# Pairing a minibinder with a β-strand of an archaeal flavin reductase-like protein

The site on this archaeal flavin reductase-like domain-containing protein posed a mixed chemical problem: a β-strand whose backbone offered hydrogen bonds, aromatic side chains to cover, and polar loops alongside. An 84-residue minibinder had to accommodate all of these at once. All structures and effects described here were computed, with predicted complexes judged at the interface, and none was measured.

Target: MEHVERSIWLNGILSPRPVVVAGTHGDDDARNFAPLSSVMQVSTSPPYLIASLSIHKDKRPRDTLQNLRSTGKVFLNVMPPTPRGAAIVDETATPLPFGEDEGALLEMETVQGQNLLLKEAVAAVEASFVEEHKLPDAVATLVVLRVEAVWFSSTTVPSGGLNVLCQHGRDDMTPSPQGWTQRVLKHYGPV

Starting binder: MKKAAAFLAALIEVVDGDGFVVIDITELHKYLEENSGDGDVDEDLEEIIEEVDEFVDKIPGLSEETKEFVKEFIRSFIESFFNR

Predicted complex (target, then binder):
Amino acid sequence: MEHVERSIWLNGILSPRPVVVAGTHGDDDARNFAPLSSVMQVSTSPPYLIASLSIHKDKRPRDTLQNLRSTGKVFLNVMPPTPRGAAIVDETATPLPFGEDEGALLEMETVQGQNLLLKEAVAAVEASFVEEHKLPDAVATLVVLRVEAVWFSSTTVPSGGLNVLCQHGRDDMTPSPQGWTQRVLKHYGPV
Amino acid sequence: MKKAAAFLAALIEVVDGDGFVVIDITELHKYLEENSGDGDVDEDLEEIIEEVDEFVDKIPGLSEETKEFVKEFIRSFIESFFNR
């Protein structure tokens, strides 16, 4: 079984997943934007996330990973669950030469003073690079990120939580699933 | 600790012109570490939450839905810090 076939099968079981656009700076402050659907919160205090970042087939790190190693900073842009949000995610998957300013070439608008924060995001996580863990015989590395700040759109955040864009399987994007309210609430820690 | 929660609320900024609210998680976490000691955790938690709620309610230009989401987000973070 080809690695691609095994990945498609497993991704079909482990879906849907939130998708973000990871913004990083490279050389000369060139911007890179790339889609990422492997982000997971693993600690609340301290606030840690993990993500899987792939290495190119020629064993070069992806632009996002290279930029994280050199600058230590990433913005995880949460896109709206709309055709426009999905189009932005799809456009950021376009391969561009390393060192090109992807924000300029793809004509993406960013927030003044934070050119890794997409203006069309509904929220974003500003994070710093903590460490990475190479996985045996894998073409991906596990990165640990620390949440430094959270940004929210002041006009588009709905009551009861964010409705965010998700990845389903290989090629599909969906809004967040509708579900059920948990009926039992528990306090954490002593009372 | 009545005035401690006012400093906590100052870690929430509105970015004019682009329509974003930012919460400085690093400074919030640091503040909670430095200012939550031997006191009654439940009283400290309620005091902090009340001050944050009052601050968020006064932010101009936020919809009521956004205010409620921001308050819930901050409450969840503070409760997690205190293992609630």

The binder's second strand paired with the target strand around Val150 to Phe152, with its second and fourth helices alongside. Each step mutated the baseline, the best binder so far. Mutated residues belong to the binder, and their contact partners to the target.

## Step 1: V21L and F73A

Val21 paired with the backbone of target Phe152, and Phe73 packed against Val150 and Phe152. The variant underperformed the baseline in silico and was dropped. Leu21 preserved the pairing, but Ala73 made no steady contact, suggesting that a hydrophobic patch had lost its cover.

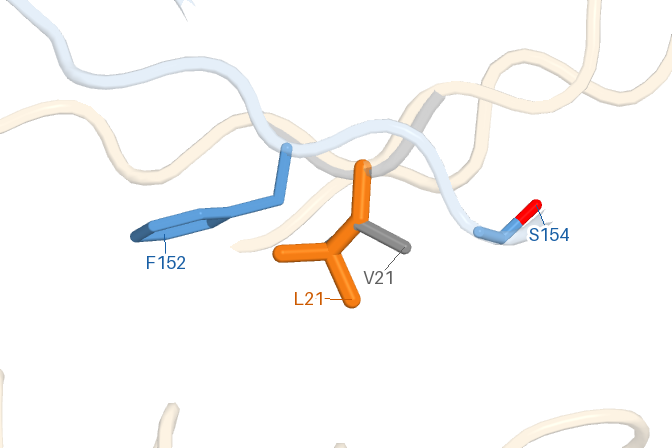
V21L near target Phe152 and Ser154, with the old side chain gray, the new one orange and target residues blue. In every panel, a dashed line is a polar contact in that particular model; only those that persist from model to model count as bonds in the text.

## Step 2: V21A and T66Q

Val21 hydrogen-bonded to target Phe152 through its backbone, while Thr66 packed on Ser154 and bonded to its backbone. This pair also underperformed in silico. Ala21 stayed paired and Gln66 added a bond to the Ser153 backbone, so the contacts did not explain the decline. Alanine's weaker preference for strands may have contributed.

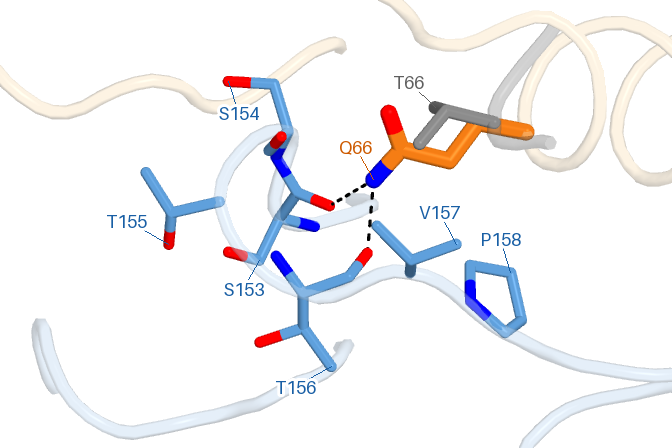
T66Q beside target residues Ser153 to Pro158.

## Step 3: I25T and F73Y

Ile25 packed on target Pro47 and Val147 through Val150, with a backbone bond to Glu148. Phe73 lay against Val150 and Phe152. The variant outperformed the baseline in silico, and both mutations were carried forward.

Thr25 retained Pro47, Val147 and the backbone bond, and Tyr73 kept phenylalanine's partners. Binder Phe20 and Ser63 gained bonds to Ser154 and Val21 gained packing on Phe152, although His29 lost its bond to Ser45. A smaller residue 25 may have let the binder settle differently, but neither mutation was tested alone.

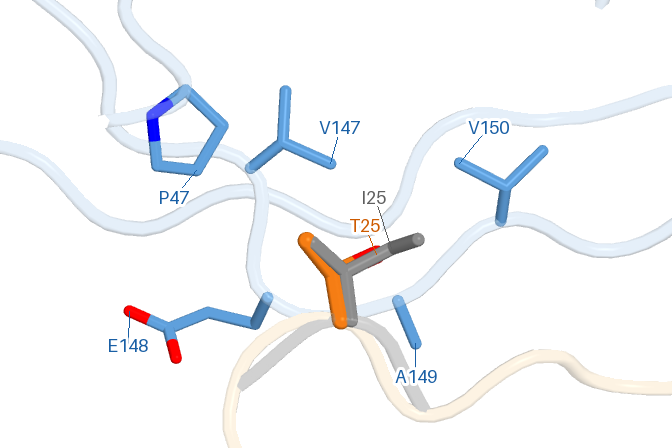
I25T with target Pro47 and Val147 to Val150.

## Step 4: V22K and I59T

Val22 packed on target Trp151, whereas Ile59, in a loop, had no steady partner. Together the mutations outperformed the baseline in silico and were kept. Lys22 reached Ala149 as well as Trp151, while Thr59 stayed off the interface and binder Phe20 lost its bond to Ser154. Lysine's long aliphatic stem plausibly covered more of the strand, though Thr59 may have helped indirectly.

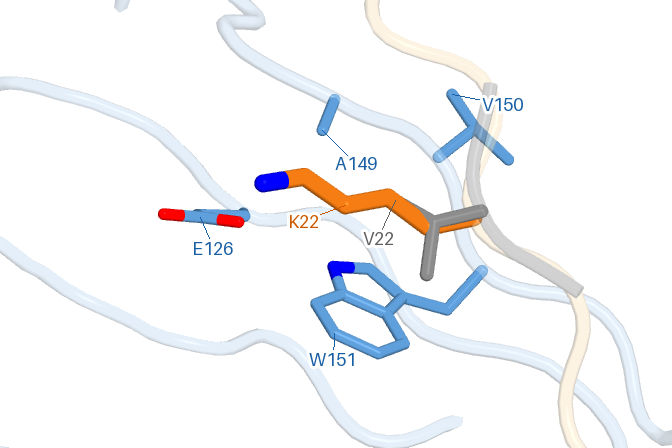
V22K with target Glu126, Ala149, Val150 and Trp151.

## Step 5: D18E and Y73F

Asp18 touched target Val111, bonded to the Gln112 backbone and formed a salt bridge with Lys119. Tyr73 covered Val150 and Phe152. In silico, the variant underperformed, leaving the baseline unchanged. Glu18 kept only the salt bridge, and although Phe73 packed as before, binder Thr25 shifted from Pro47 and Val147 toward Ala149. Either the weakened loop contact or the missing hydroxyl could have been responsible.

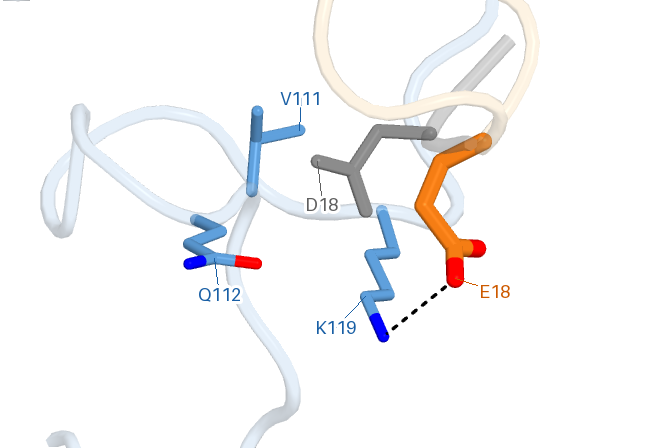
D18E with target Val111, Gln112 and Lys119.

## Step 6: T66Q and S80D

Thr66 now bonded to the backbones of target Ser153 and Ser154. Ser80 packed on Thr44 and bonded to the Ser45 backbone. The pair underperformed by a wide margin in silico and was discarded. Both replacements kept some packing but lost those hydrogen bonds, and binder Leu62 and Ser63 lost their contacts with Ser154. Small hydroxyl side chains probably suited these close approaches to the target backbone.

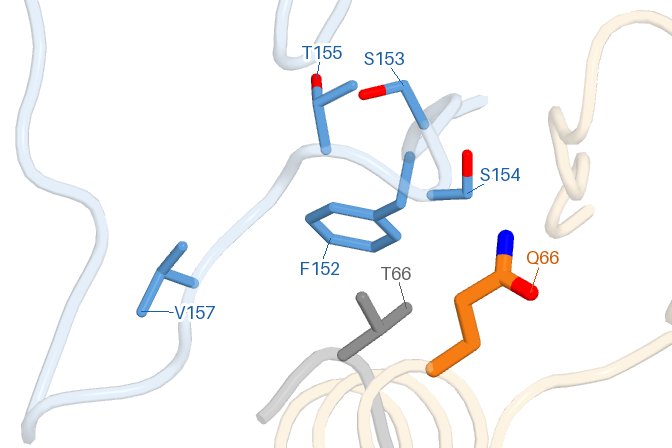
T66Q with target Phe152 to Thr155 and Val157.

## Step 7: K22Q and L62I

Lys22 lay across target Ala149 and Trp151, and Leu62 rested on Ser154. Mutating them produced a design that heavily underperformed in silico. Gln22 kept the same partners, but Ile62 only grazed Ser154, and binder His29 lost its bond to Arg146. The missing positive charge or the earlier branching of isoleucine may have mattered.

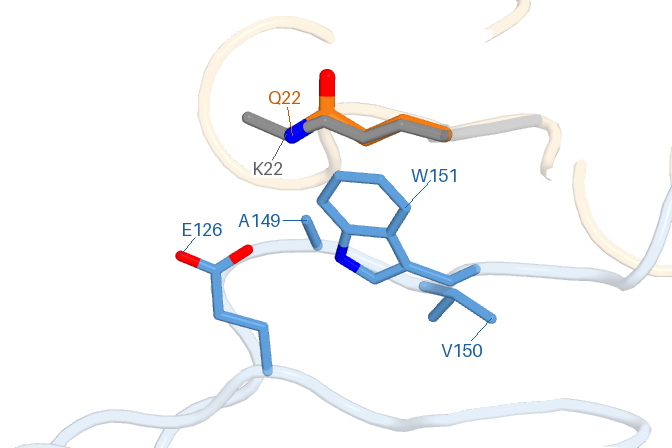
K22Q with target Glu126 and Ala149 to Trp151.

## Step 8: D18E and E65N

Asp18 engaged target Val111, Gln112 and Lys119, and Glu65 touched Ser159. The variant roughly matched the baseline in silico and was not adopted. This time Glu18 preserved all of aspartate's interactions, while Asn65 added packing and a hydrogen bond at Val157. Glutamate could apparently be accommodated, but the extra contacts brought no net gain.

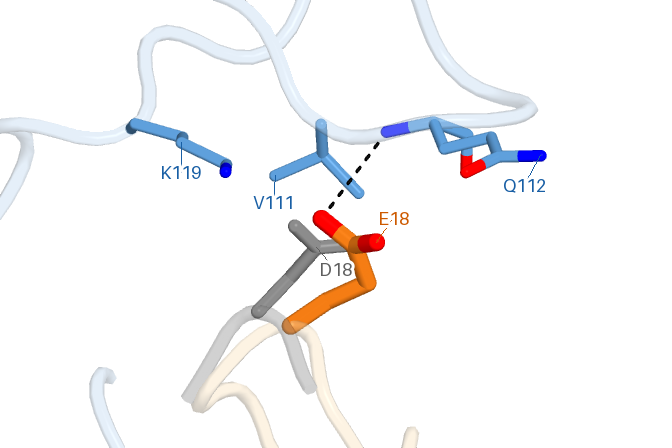
D18E beside target Val111, Gln112 and Lys119.

## Step 9: T26P and T66Q

Thr26 held target Glu148 through backbone and side-chain hydrogen bonds, and Thr66 bonded to Ser153 and Ser154. This combination fell far short, underperforming the baseline in silico. Pro26 merely packed on Glu148, and Gln66 bonded to the Phe152 backbone instead. Proline has neither an amide hydrogen nor a hydroxyl, so it probably undid this end of the pairing.

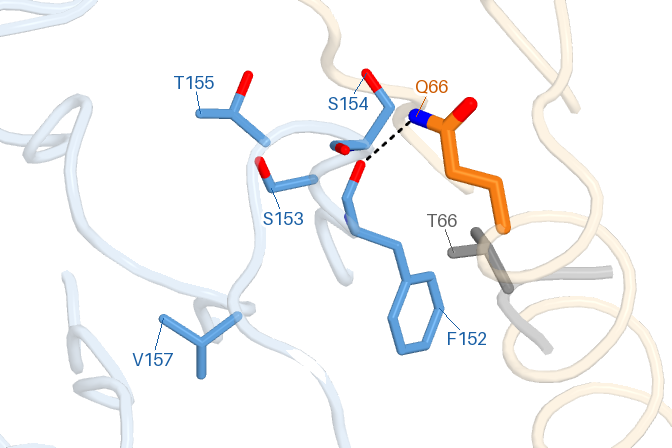
T66Q near target Phe152, Ser153, Ser154, Thr155 and Val157.

## Step 10: H29E and T66Q

His29 packed on target Pro46 and bonded to Arg146, while Thr66 sat against Ser154. The result underperformed in silico and was set aside. Glu29 formed a salt bridge with Arg146 but left Pro46, Gln66 scarcely reached Ser154, and binder Gly19 lost a bond there. The new charge pair seemingly could not offset these losses.

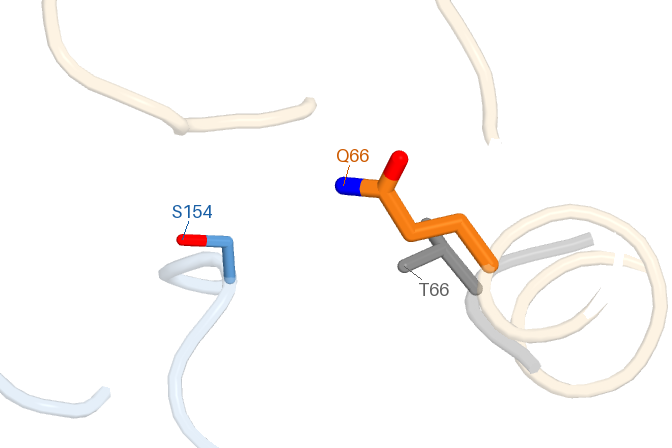
T66Q near target Ser154, with the old binder laid onto the new pose.

## Step 11: V21A and T66Q

This pair was applied to the updated baseline, where Val21 also packed on target Phe152 and Thr66 bonded to Ser153 and Ser154. It again underperformed in silico. Ala21 lost the packing, Gln66 switched its bond to Phe152, and binder Leu62 and Ser63 lost their hold on Ser154. The longer glutamine may have displaced that neighboring loop.

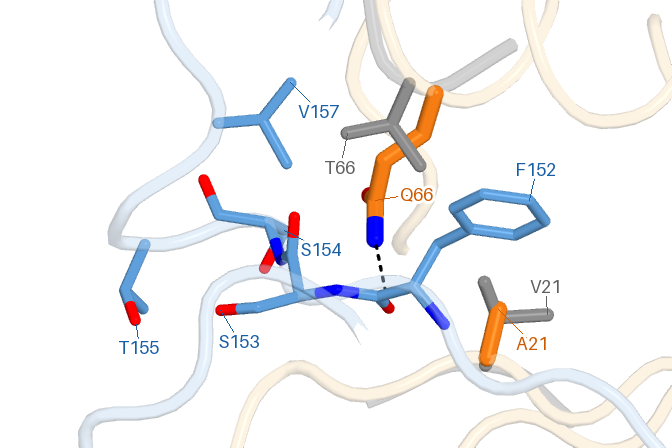
T66Q and V21A with target Phe152 to Thr155 and Val157.

## Step 12: V15F and G19L

Val15 touched target Trp151, and Gly19 bonded to Ser154 through its backbone. The bulkier variant underperformed in silico. Both replacements kept these contacts, leaving no visible cause. Strain was one possibility, since glycine adopts backbone angles that leucine tolerates poorly.

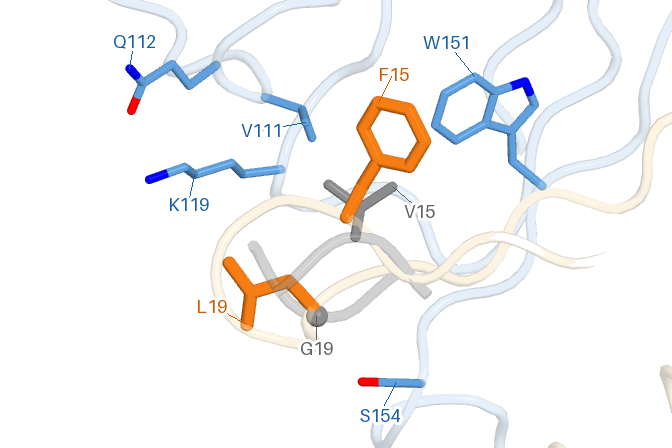
G19L and V15F with target Val111, Gln112, Lys119, Trp151 and Ser154.

## Step 13: F20M and T26P

Phe20 nestled among target Val111, Leu117, Lys119, Ala121 and Trp151 through Ser153, while Thr26 bonded to Glu148. In silico, this design severely underperformed the baseline. Met20 lost Val111, Lys119 and Ala121, and Pro26 again forfeited the bonds to Glu148. Methionine probably filled the pocket less completely than a ring, though proline alone might explain the drop.

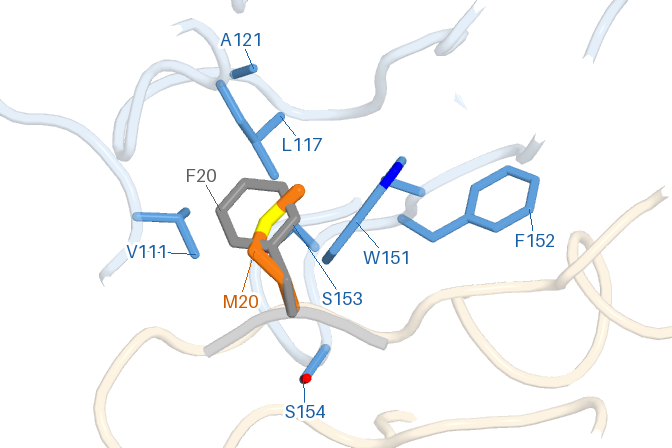
F20M with target Val111, Leu117, Ala121 and Trp151 to Ser154.

## Step 14: V21M and I23T

Val21 and Ile23 paired with the backbones of target Phe152 and Val150, respectively, and both packed on the Phe152 side chain. Their replacements underperformed in silico. The backbone bonds survived but neither residue still packed on Phe152, suggesting that strand pairing needed the support of branched hydrophobic side chains.

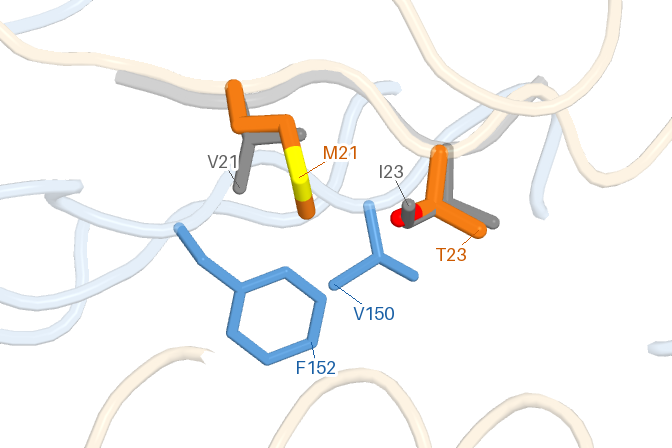
I23T and V21M with target Val150 and Phe152.

## Step 15: K22T and T25W

Lys22 contacted target Ala149 and Trp151, and Thr25 fitted against Pro47 and Val147. The variant drastically underperformed in silico. No reliable pose emerged, so its contacts could not be interpreted. Tryptophan may have been too large for a site that had held threonine or isoleucine.

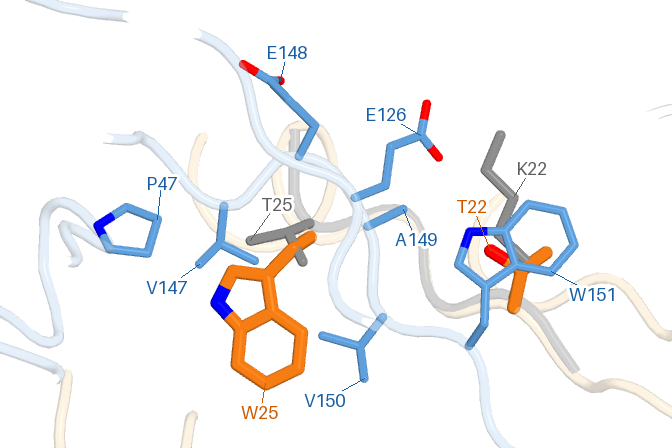
T25W and K22T with target Pro47, Glu126 and Val147 to Trp151.

## Step 16: D18E and K22I

Asp18 was salt-bridged to target Lys119 and touched Val111 and Gln112, while Lys22 spanned Ala149 and Trp151. The pair markedly underperformed in silico. Glu18 lost the salt bridge, and Ile22 reached only Trp151. Because D18E had been tolerated in step 8, losing lysine was the likelier cause, although that was not isolated.

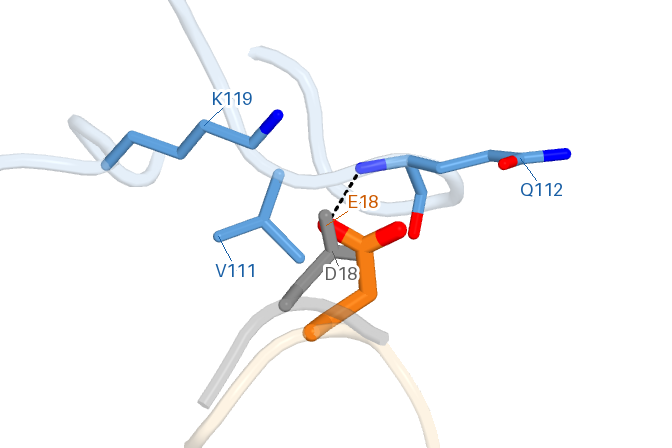
D18E near target Val111, Gln112 and Lys119.

## Step 17: V21A and E65D

Val21 packed on target Phe152, and Glu65 on Ser159. The shortened side chains underperformed in silico, and the baseline stood. Ala21 kept only its backbone bond, Asp65 just brushed Val157 and Pro158, and binder Thr66 and Phe69 lost contacts with Ser154 and Val157, respectively. The fourth helix probably sat less snugly.

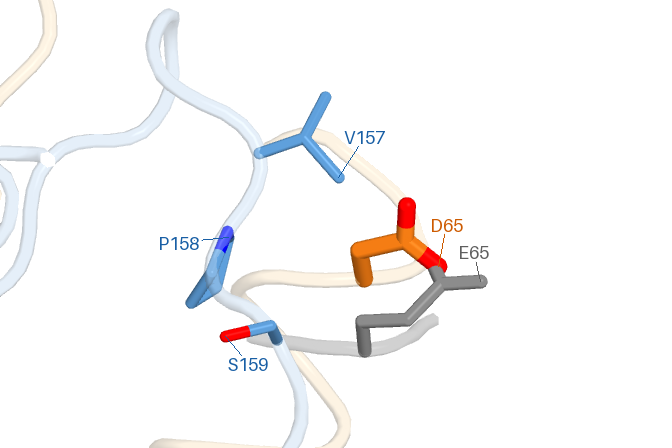
E65D with target Val157, Pro158 and Ser159.

## The final design

The best design came from step 4 and carried V22K, I25T, I59T and F73Y. It outperformed the starting binder in silico, with a confidently predicted interface.

Final binder: MKKAAAFLAALIEVVDGDGFVKIDTTELHKYLEENSGDGDVDEDLEEIIEEVDEFVDKTPGLSEETKEFVKEYIRSFIESFFNR

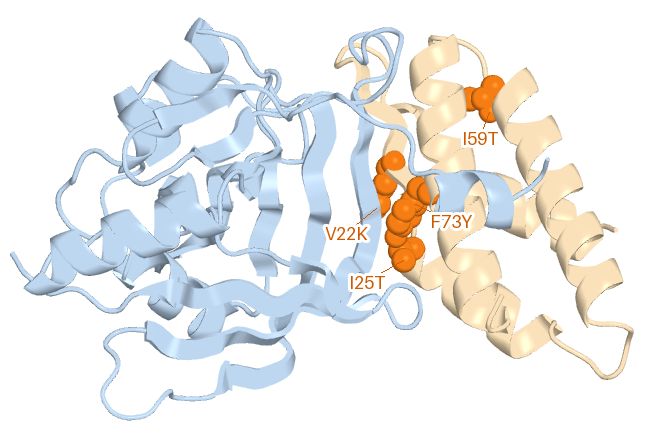
The final complex, with the target pale blue, the binder pale orange and side chains that differ from the start as orange spheres.

## What the target wants from a binder

The predictions favored backbone pairing from binder Gly19 to Thr26, along target Ser154 to Glu148. On one face, Phe20 filled the pocket by target Leu117 and Trp151, and long, positively charged Lys22 covered Ala149 and Trp151. On the other, branched hydrophobic Val21 and Ile23 joined aromatic Phe69 and Tyr73 around target Phe152.

At the margins, the models favored compact hydroxyl residues at binder positions 25, 26, 66 and 80, with an acid at 18 facing target Lys119, His29 by target Arg146 and Leu62 against target Ser154.

Designs fared worse with proline at 26, glutamine at 66, alanine at 73, much bulkier residues at 19 or 25, or replacements for Val21 or Lys22. Because mutations always came in pairs, these preferences remain inferences about predicted binding.